# Side-chain replacements in a minibinder against a bacterial anti-sigma factor antagonist

The binder covered a largely nonpolar surface of a bacterial anti-sigma factor antagonist, formed by one face of a helix and the neighboring strands and loops. The 64-residue minibinder met this surface with its first and third helices. All structures and binding outcomes were computed from models of the interface, and none was measured.

Target sequence: MNLVFDIIKISQVTTDKLDYATIIFKALLPKKVDIDNSKDLWIFFKTLISGGALKIYVDLKELEYIDSSGIGVMINTAKVIRKQNGDIVLANVSDEIKYIFKVINLENFIKIYKTEVEALKTFRYVG

Starting binder sequence: MFDKLAKLFQKLEETDDYDELMEEVEEFEKEVEESGELSEDHIAVFLHMAKRLKRKIRKKKAAQ

Predicted complex (target, then binder):
């Protein structure tokens, strides 16, 4: 799994110093997340959170398949980051994946937005 | 570069040689600074995450 993160600064002002409250970490999920790669996905999110990430935005525009192992990673990530007073949100979900998420009521646990703009607003992003 | 950082965080839970791990993190910091291929924002994030990892290593070493 070749996940990387992008950095979105909420806004500006002062700082030459890194302030994680002002940074959104963007992760683009691959086309498929299942038992074969869910451990690597978990390591990716765990490393971000251990490194101090507080605001994680997950872009689902390329996601075509996810199983219970991948869903479990998303749930565990949300639990861990919220203990650090952070959050994780999802956006750009396809109708097929949205149906899966609706059946398991994932929307009641993790916020899912139609667009990236809407997701970033939950972190007070002003683009 | 992120894969290297992830392995270092994993080693923190697997090793009892914290001095060696500290040296590996410091070498990672040097690689980030000398990369030339990373954006300024990515460099800042990688160095900050490495700094956080070094604090965790020091805490574990002190708890021995």
């Amino acid at each position: 799994m070749n996940l990387v993160f992008d950095i979105i600064k909420i806004s500006q002002v002062t700082t030459d110093k890194l302030d994680y409250a002002t940074i959104i970490f963007k992760a683009l999920l691959p086309k498929k997340v299942d038992i074969d790669n869910s451990k690597d996905l978990w390591i990716f999110f765990k490393t971000l959170i251990s490194g101090g990430a507080l605001k994680i935005y997950v872009d689902l525009k390329e996601l075509e398949y996810i199983d219970s192992s991948g869903i479990g990673v998303m749930i565990n990530t949300a639990k861990v980051i919220r203990k650090q007073n952070g959050d994780i949100v999802l956006a750009n979900v396809s109708d097929e994946i949205k149906y899966i998420f609706k059946v398991i009521n994932l929307e009641n646990f993790i916020k899912i937005y139609k667009t990236e703009v809407e997701a970033l607003k939950t972190f007070r992003y002003v683009g | 570069m992120f894969d290297k950082l992830a392995k270092l965080f994993q080693k923190l839970e697997e090793t009892d040689d914290y001095d060696e791990l500290m040296e590996e993190v410091e070498e990672f910091e040097k690689e980030v600074e000398e990369s030339g291929e990373l954006s300024e924002d990515h460099i800042a994030v990688f160095l900050h995450m490495a700094k956080r990892l070094k604090r965790k290593i020091r805490k574990k070493k002190a708890a021995q």

Each mutant was made from, and compared with, the working design, meaning the best one found up to that point. Target residues are labeled as such, and all others belong to the binder.

## 1. E27R and H42F

The predicted affinity conferred by E27R with H42F exceeded that of the starting design. Position 27, on helix 2, had no lasting target contact before or after. On helix 3, F42 gave up the histidine's hydrogen bond to the backbone of target F5 but still lay against target F5 and I7. A phenyl ring plausibly suited these nonpolar neighbors, although neither replacement could be credited alone. Both were carried forward.

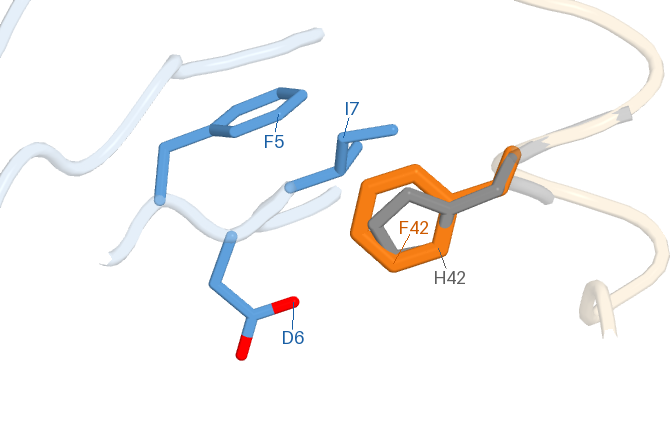
H42F is shown beside target F5, D6 and I7, with the old side chain gray, the new one orange and the target's residues blue. The close-ups each come from a single predicted structure, whose polar contacts are dashed; the text goes by what most predictions agree on, which may be fewer bonds.

## 2. F46Y

The effect of F46Y on modeled binding was favorable. Both rings at this helix 3 position rested on target F5, and the added hydroxyl formed no identified hydrogen bond. Nearby packing shifted, with L5 reaching target T47 and M49 exchanging target T47 for target F25, but the contacts did not clearly explain the gain. Y46 joined the working design.

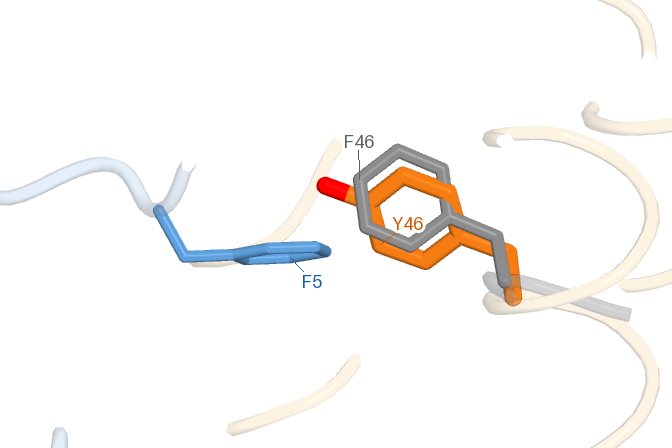
F46Y is shown with target F5.

## 3. F2N

Once F2N was made, the predicted interaction with the target was severely undermined. F2, at the start of helix 1, had nestled among target F5, F44, T47 and L48, whereas the mutant could not be placed reliably on the target. A small polar amide was probably a poor substitute for a ring in this hydrophobic site. F2 was retained.

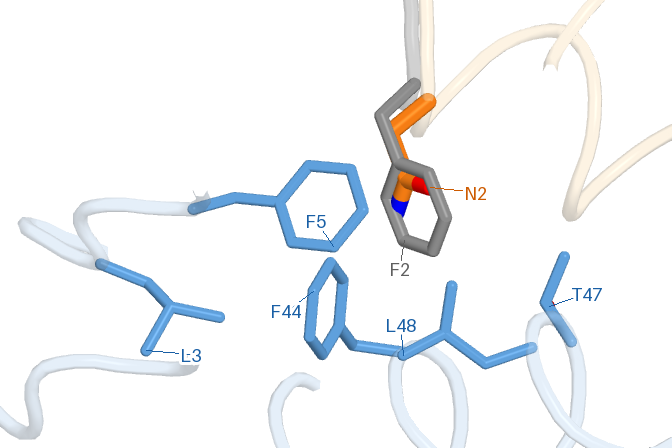
F2N is shown among target L3, F5, F44, T47 and L48.

## 4. H48N

The predicted affinity conferred by H48N roughly equaled that of the working design. Histidine and asparagine at this helix 3 position both leaned on target Y20, suggesting that the contact did not require the imidazole ring. The replacement was not adopted.

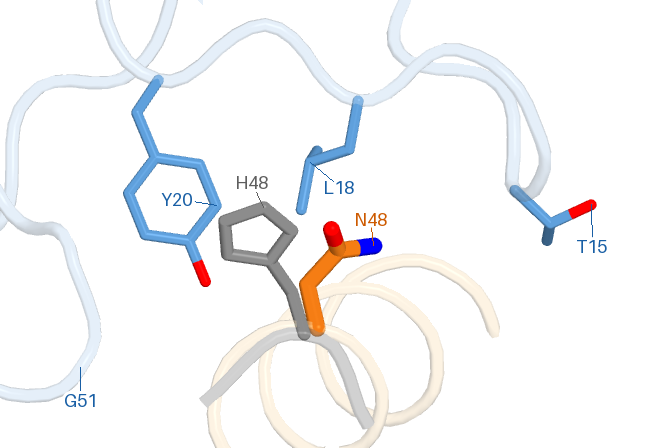
H48N is shown near target T15, L18, Y20 and G51.

## 5. Q10M and M49R

The effect of Q10M with M49R on computed binding was strongly detrimental. Q10 on helix 1 had touched target I43, while M49 on helix 3 had fitted against target F25, L48 and G51. The mutant had no dependable binding arrangement. Placing a charge in the nonpolar surroundings of M49 seemed the likelier cause, but the replacements were not tested separately. Both were discarded.

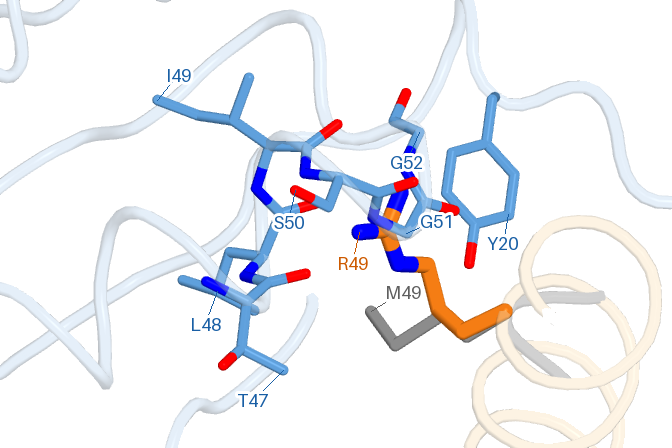
M49R, with the mutant laid onto the earlier design's pose, is shown near target Y20, T47, L48 and G51.

## 6. F2Q and A6S

Once F2Q and A6S were made in helix 1, the modeled interaction was greatly weakened. Q2 still reached target F5 and F44 but lost the phenylalanine's contacts with target T47 and L48. S6 hydrogen-bonded to target T47, where alanine had simply packed. Given the result for F2N, loss of the ring may have accounted for much of the decline, though serine could also have contributed. Neither was kept.

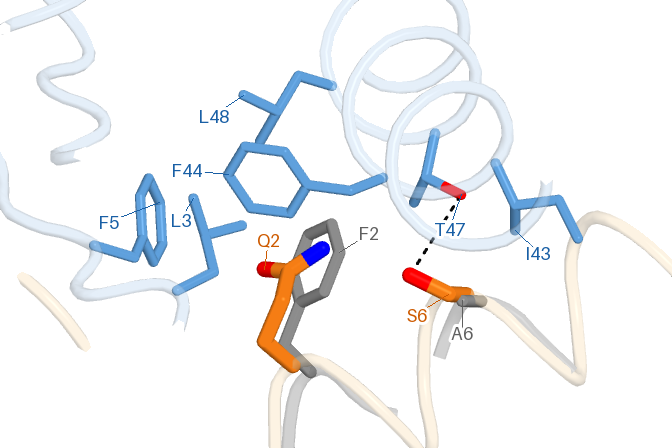
F2Q and A6S are shown with target F5, I43, F44, T47 and L48.

## 7. A6H and F9E

The predicted affinity conferred by A6H with F9E fell far below that of the working design. A6 and F9, on successive turns of helix 1, had lain against target T47, with F9 also covering target S50. No trustworthy placement emerged for the mutant. Histidine may have crowded the target helix, and glutamate replaced a broad nonpolar face with a charge; either could have been responsible. The pair was dropped.

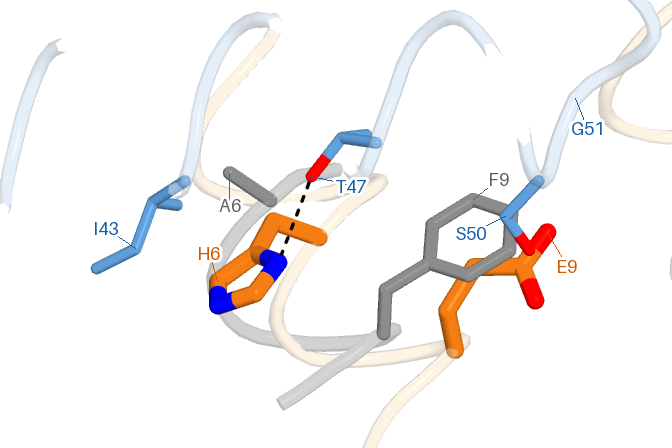
A6H and F9E are shown with target I43, T47, S50 and G51.

## 8. H48A

The effect of H48A on predicted binding was favorable. Histidine had rested on target Y20, whereas alanine touched target L18 and formed a backbone hydrogen bond to target Y20, a bond previously made by V45. Alanine's preference for helices, or the exchange of a polar ring for a nonpolar group near the leucine, may have helped. A48 entered the working design.

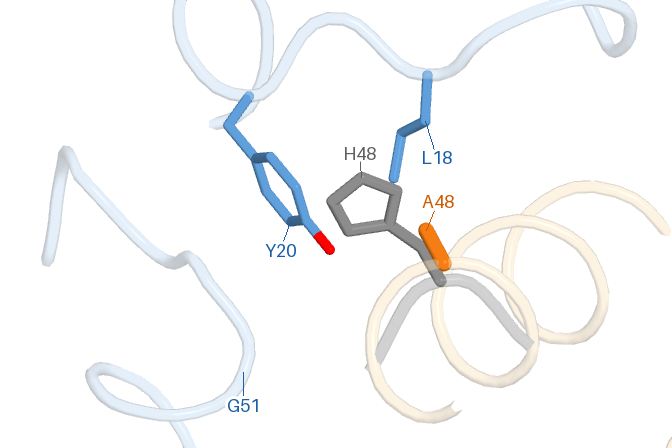
H48A is shown near target L18, Y20 and G51.

## 9. F2V

Once F2V was made, the computed interaction was sharply undermined. Valine touched only target F44, giving up the ring's contacts with target F5, T47 and L48. Because valine is itself nonpolar, the result suggested that this site needed size and reach as well as hydrophobicity. F2 stayed in place.

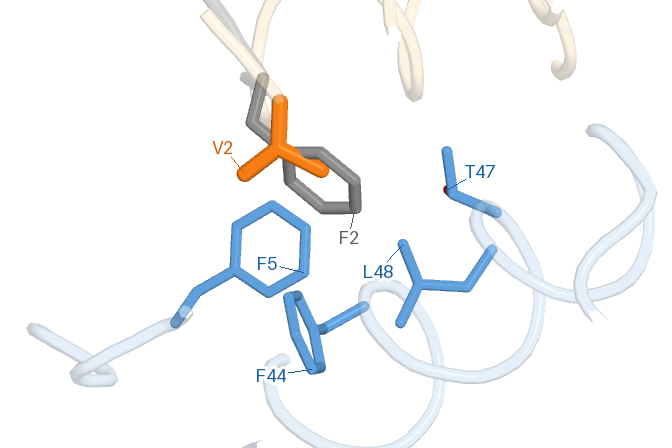
F2V is shown among target F5, F44, T47 and L48.

## 10. F42M

The predicted affinity conferred by F42M approximately matched that of the working design. Methionine covered target F5 and I7 as phenylalanine had, while M49 shifted from target F25 and L48 toward target F5. A flexible nonpolar chain apparently served as well as a ring at position 42. The working design was unchanged.

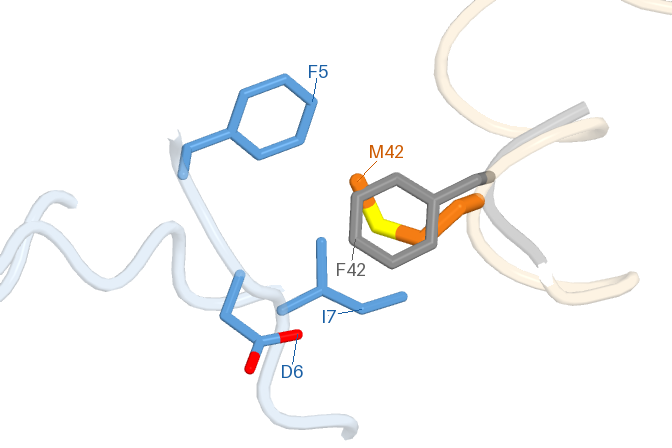
F42M is shown beside target F5, D6 and I7.

## 11. F42D

The effect of F42D on modeled binding was highly detrimental. Aspartate lost the contact with target F5 and only grazed target I7. It was probably too short to cover these residues, and its charge was ill suited to a nonpolar patch next to the acidic target D6. It was not adopted.

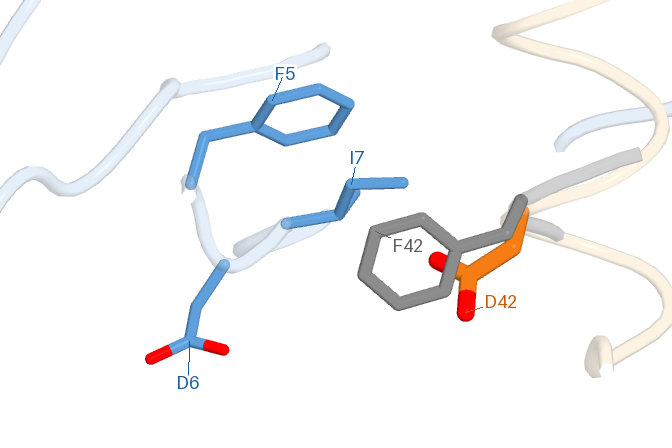
F42D is shown beside target F5, D6 and I7.

## 12. E23K and F42H

Once E23K and F42H were made, the predicted interaction remained about as in the working design. Position 23, on helix 2, stayed clear of persistent target contact. H42 packed against target F5 and I7 and restored the hydrogen bond to the backbone of target F5. This near tie cautioned against attributing the first mutant's gain to phenylalanine alone. Neither replacement was carried forward.

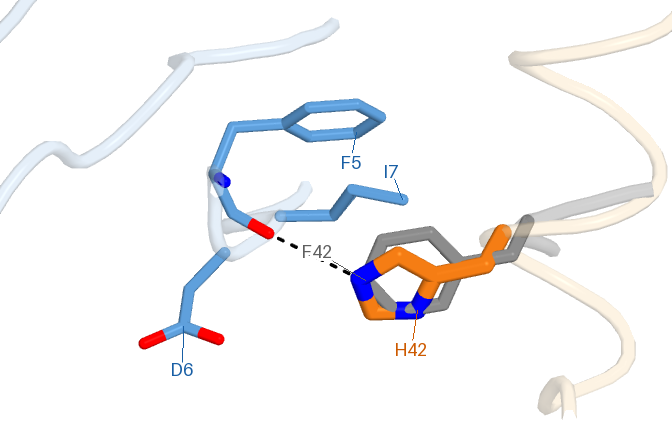
F42H is shown beside target F5, D6 and I7.

## 13. F42Y

The predicted affinity conferred by F42Y was level with that of the working design. Tyrosine preserved the packing against target F5 and I7 and added hydrogen bonds to target D6 and the backbone of target F5. These bonds may only have repaid the cost of removing water from the polar groups. F42 was retained.

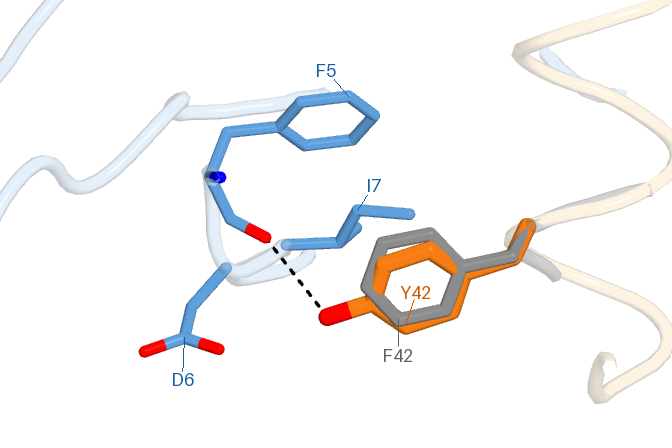
F42Y is shown beside target F5, D6 and I7.

## 14. V45K and R52H

The effect of V45K with R52H, both on helix 3, was predicted to be severely detrimental. V45 had sat among target F5, I7 and F25. R52 had lain over target G51 and G52 and hydrogen-bonded to the backbone of target S50. The mutant's position on the target was uncertain. Lysine likely brought charge into a hydrophobic site, and histidine may have lacked arginine's reach, but their effects could not be separated. Both were discarded.

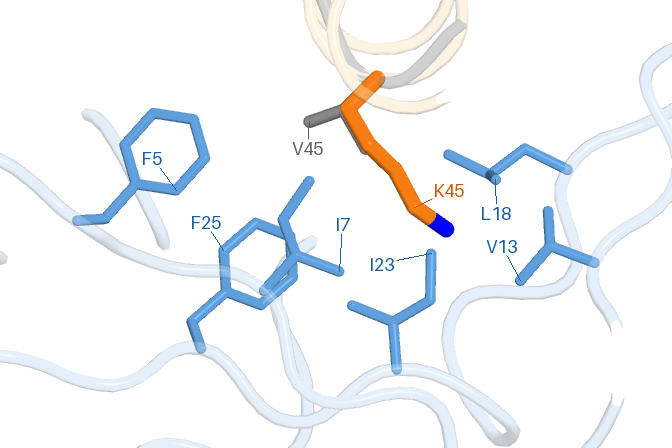
V45K, with the mutant laid onto the earlier design's pose, is shown near target F5, I7, I23 and F25.

## 15. A6F and F42M

Once A6F and F42M were made, the modeled interaction was greatly undermined. F6 met target I43 in place of alanine's partner, target T47, while M42 maintained the contacts with target F5 and I7. Since F42M alone had been neutral, A6F was the probable cause, perhaps because the ring could not fit where the methyl group had. The pair was not kept.

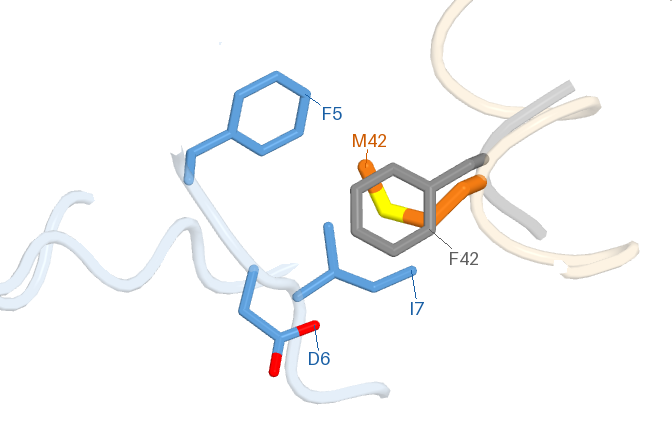
F42M is shown beside target F5, D6 and I7.

## 16. F9W and F42E

The predicted affinity conferred by F9W with F42E trailed that of the working design. W9 covered target T47, S50 and G51, just as phenylalanine had. E42 touched target I7 but no longer target F5. The resemblance to F42D pointed toward the acidic residue, although a cost from tryptophan could not be excluded. Both were dropped.

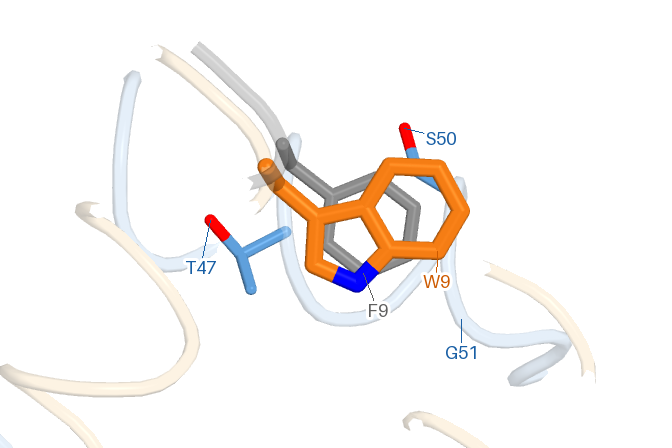
F9W is shown with target T47, S50 and G51.

## 17. A48W

The effect of A48W on computed binding was essentially neutral. Tryptophan leaned on target Y20, giving up alanine's contact with target L18 and its backbone hydrogen bond to target Y20. Elsewhere, D41 gained a hydrogen bond to target T15. Position 48 evidently had room for a large ring, so small size alone was unlikely to explain the earlier benefit of alanine. A48 was retained.

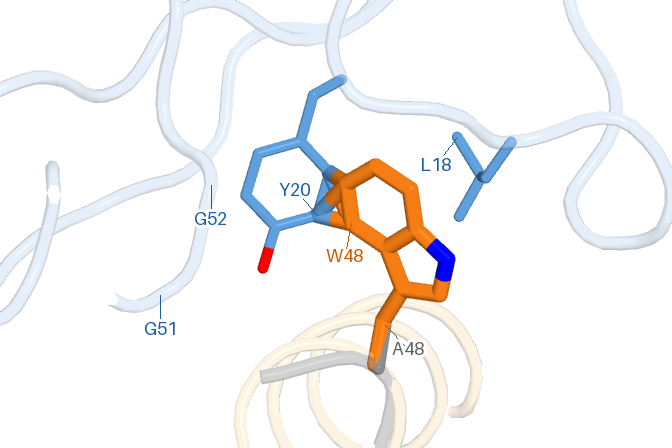
A48W is shown near target L18, Y20, G51 and G52.

## 18. M49Y and R52M

Once M49Y and R52M were made, the predicted interaction was weakened. Y49 kept methionine's contacts with target F25, L48 and G51, added packing against target Y20 and hydrogen-bonded to the backbone of target L48. M52 still touched target G51 but lost target G52 and the bond to the backbone of target S50. V45 and Y46 also lost packing against target F5. Either the missing arginine or displacement by the bulkier tyrosine could have been responsible, and neither replacement was kept.

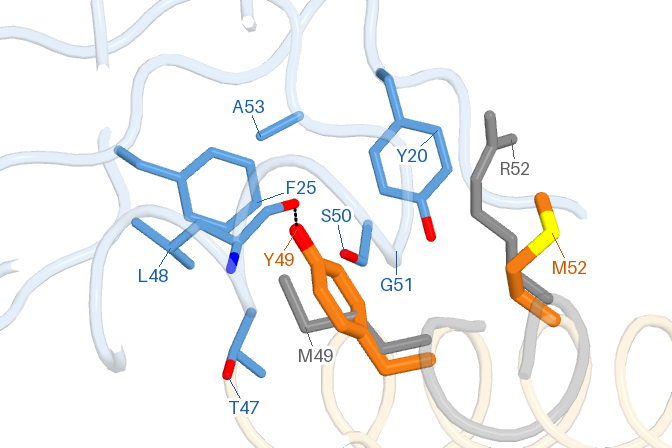
M49Y and R52M are shown with target Y20, F25, L48, S50 and G51.

## 19. A6V

The predicted affinity conferred by A6V was lower than that of the working design. Valine still met target T47, but L5 lost its contact with that residue and A48 lost its backbone hydrogen bond to target Y20. The branched side chain may have nudged helix 1 away from the target, consistent with limited room at position 6. Alanine was retained.

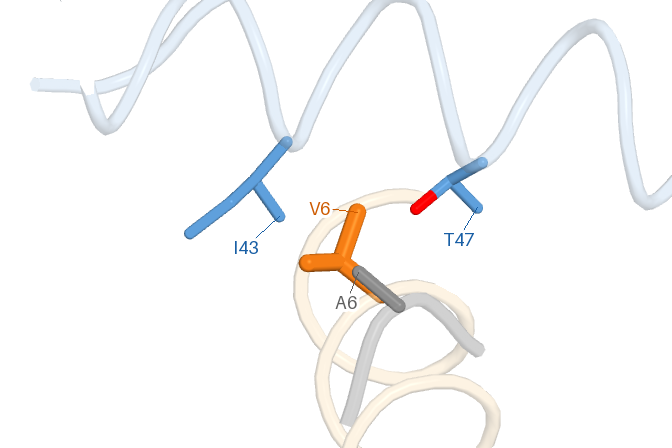
A6V is shown with target I43 and T47.

## The final design and the target's preferences

The best design was mutant 8, which carried E27R, H42F, F46Y and H48A. Its predicted binding was far better than that of the starting design, and its interface was modeled with confidence.

Final binder sequence: MFDKLAKLFQKLEETDDYDELMEEVERFEKEVEESGELSEDFIAVYLAMAKRLKRKIRKKKAAQ

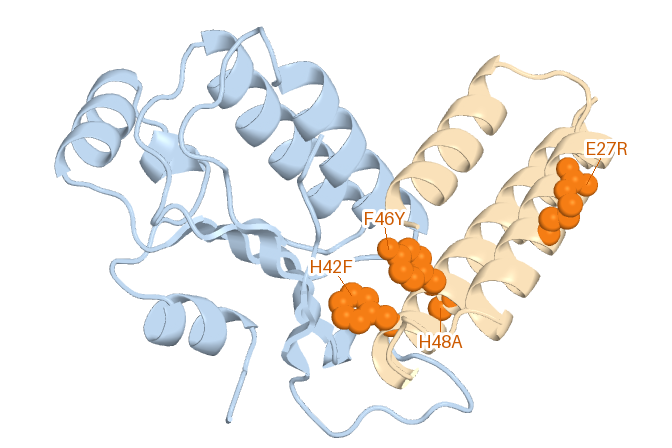
The final complex is shown with the target pale blue, the binder pale orange and the side chains that differ from the start as orange spheres.

On helix 1, the predictions favored a large aromatic residue at position 2, filling the site formed by target F5, F44, T47 and L48, and a small alanine at position 6 against target T47. On helix 3, they favored a sizable uncharged residue at position 42 over target F5 and I7, where phenylalanine, methionine, tyrosine and probably histidine served similarly. Tyrosine was preferred to phenylalanine at position 46, and alanine or tryptophan suited position 48.

Evidence for keeping nonpolar F9, V45 and M49, and R52 with its bond to the target backbone, came only from paired replacements and was less certain. The salt bridge from D41 to target K9 was never tested by replacement. Overall, the predictions favored closely fitted nonpolar packing over additional hydrogen bonds, and argued against smaller or polar residues at position 2, bulk at position 6, acids at position 42 and, more tentatively, charges at positions 9, 45 and 49.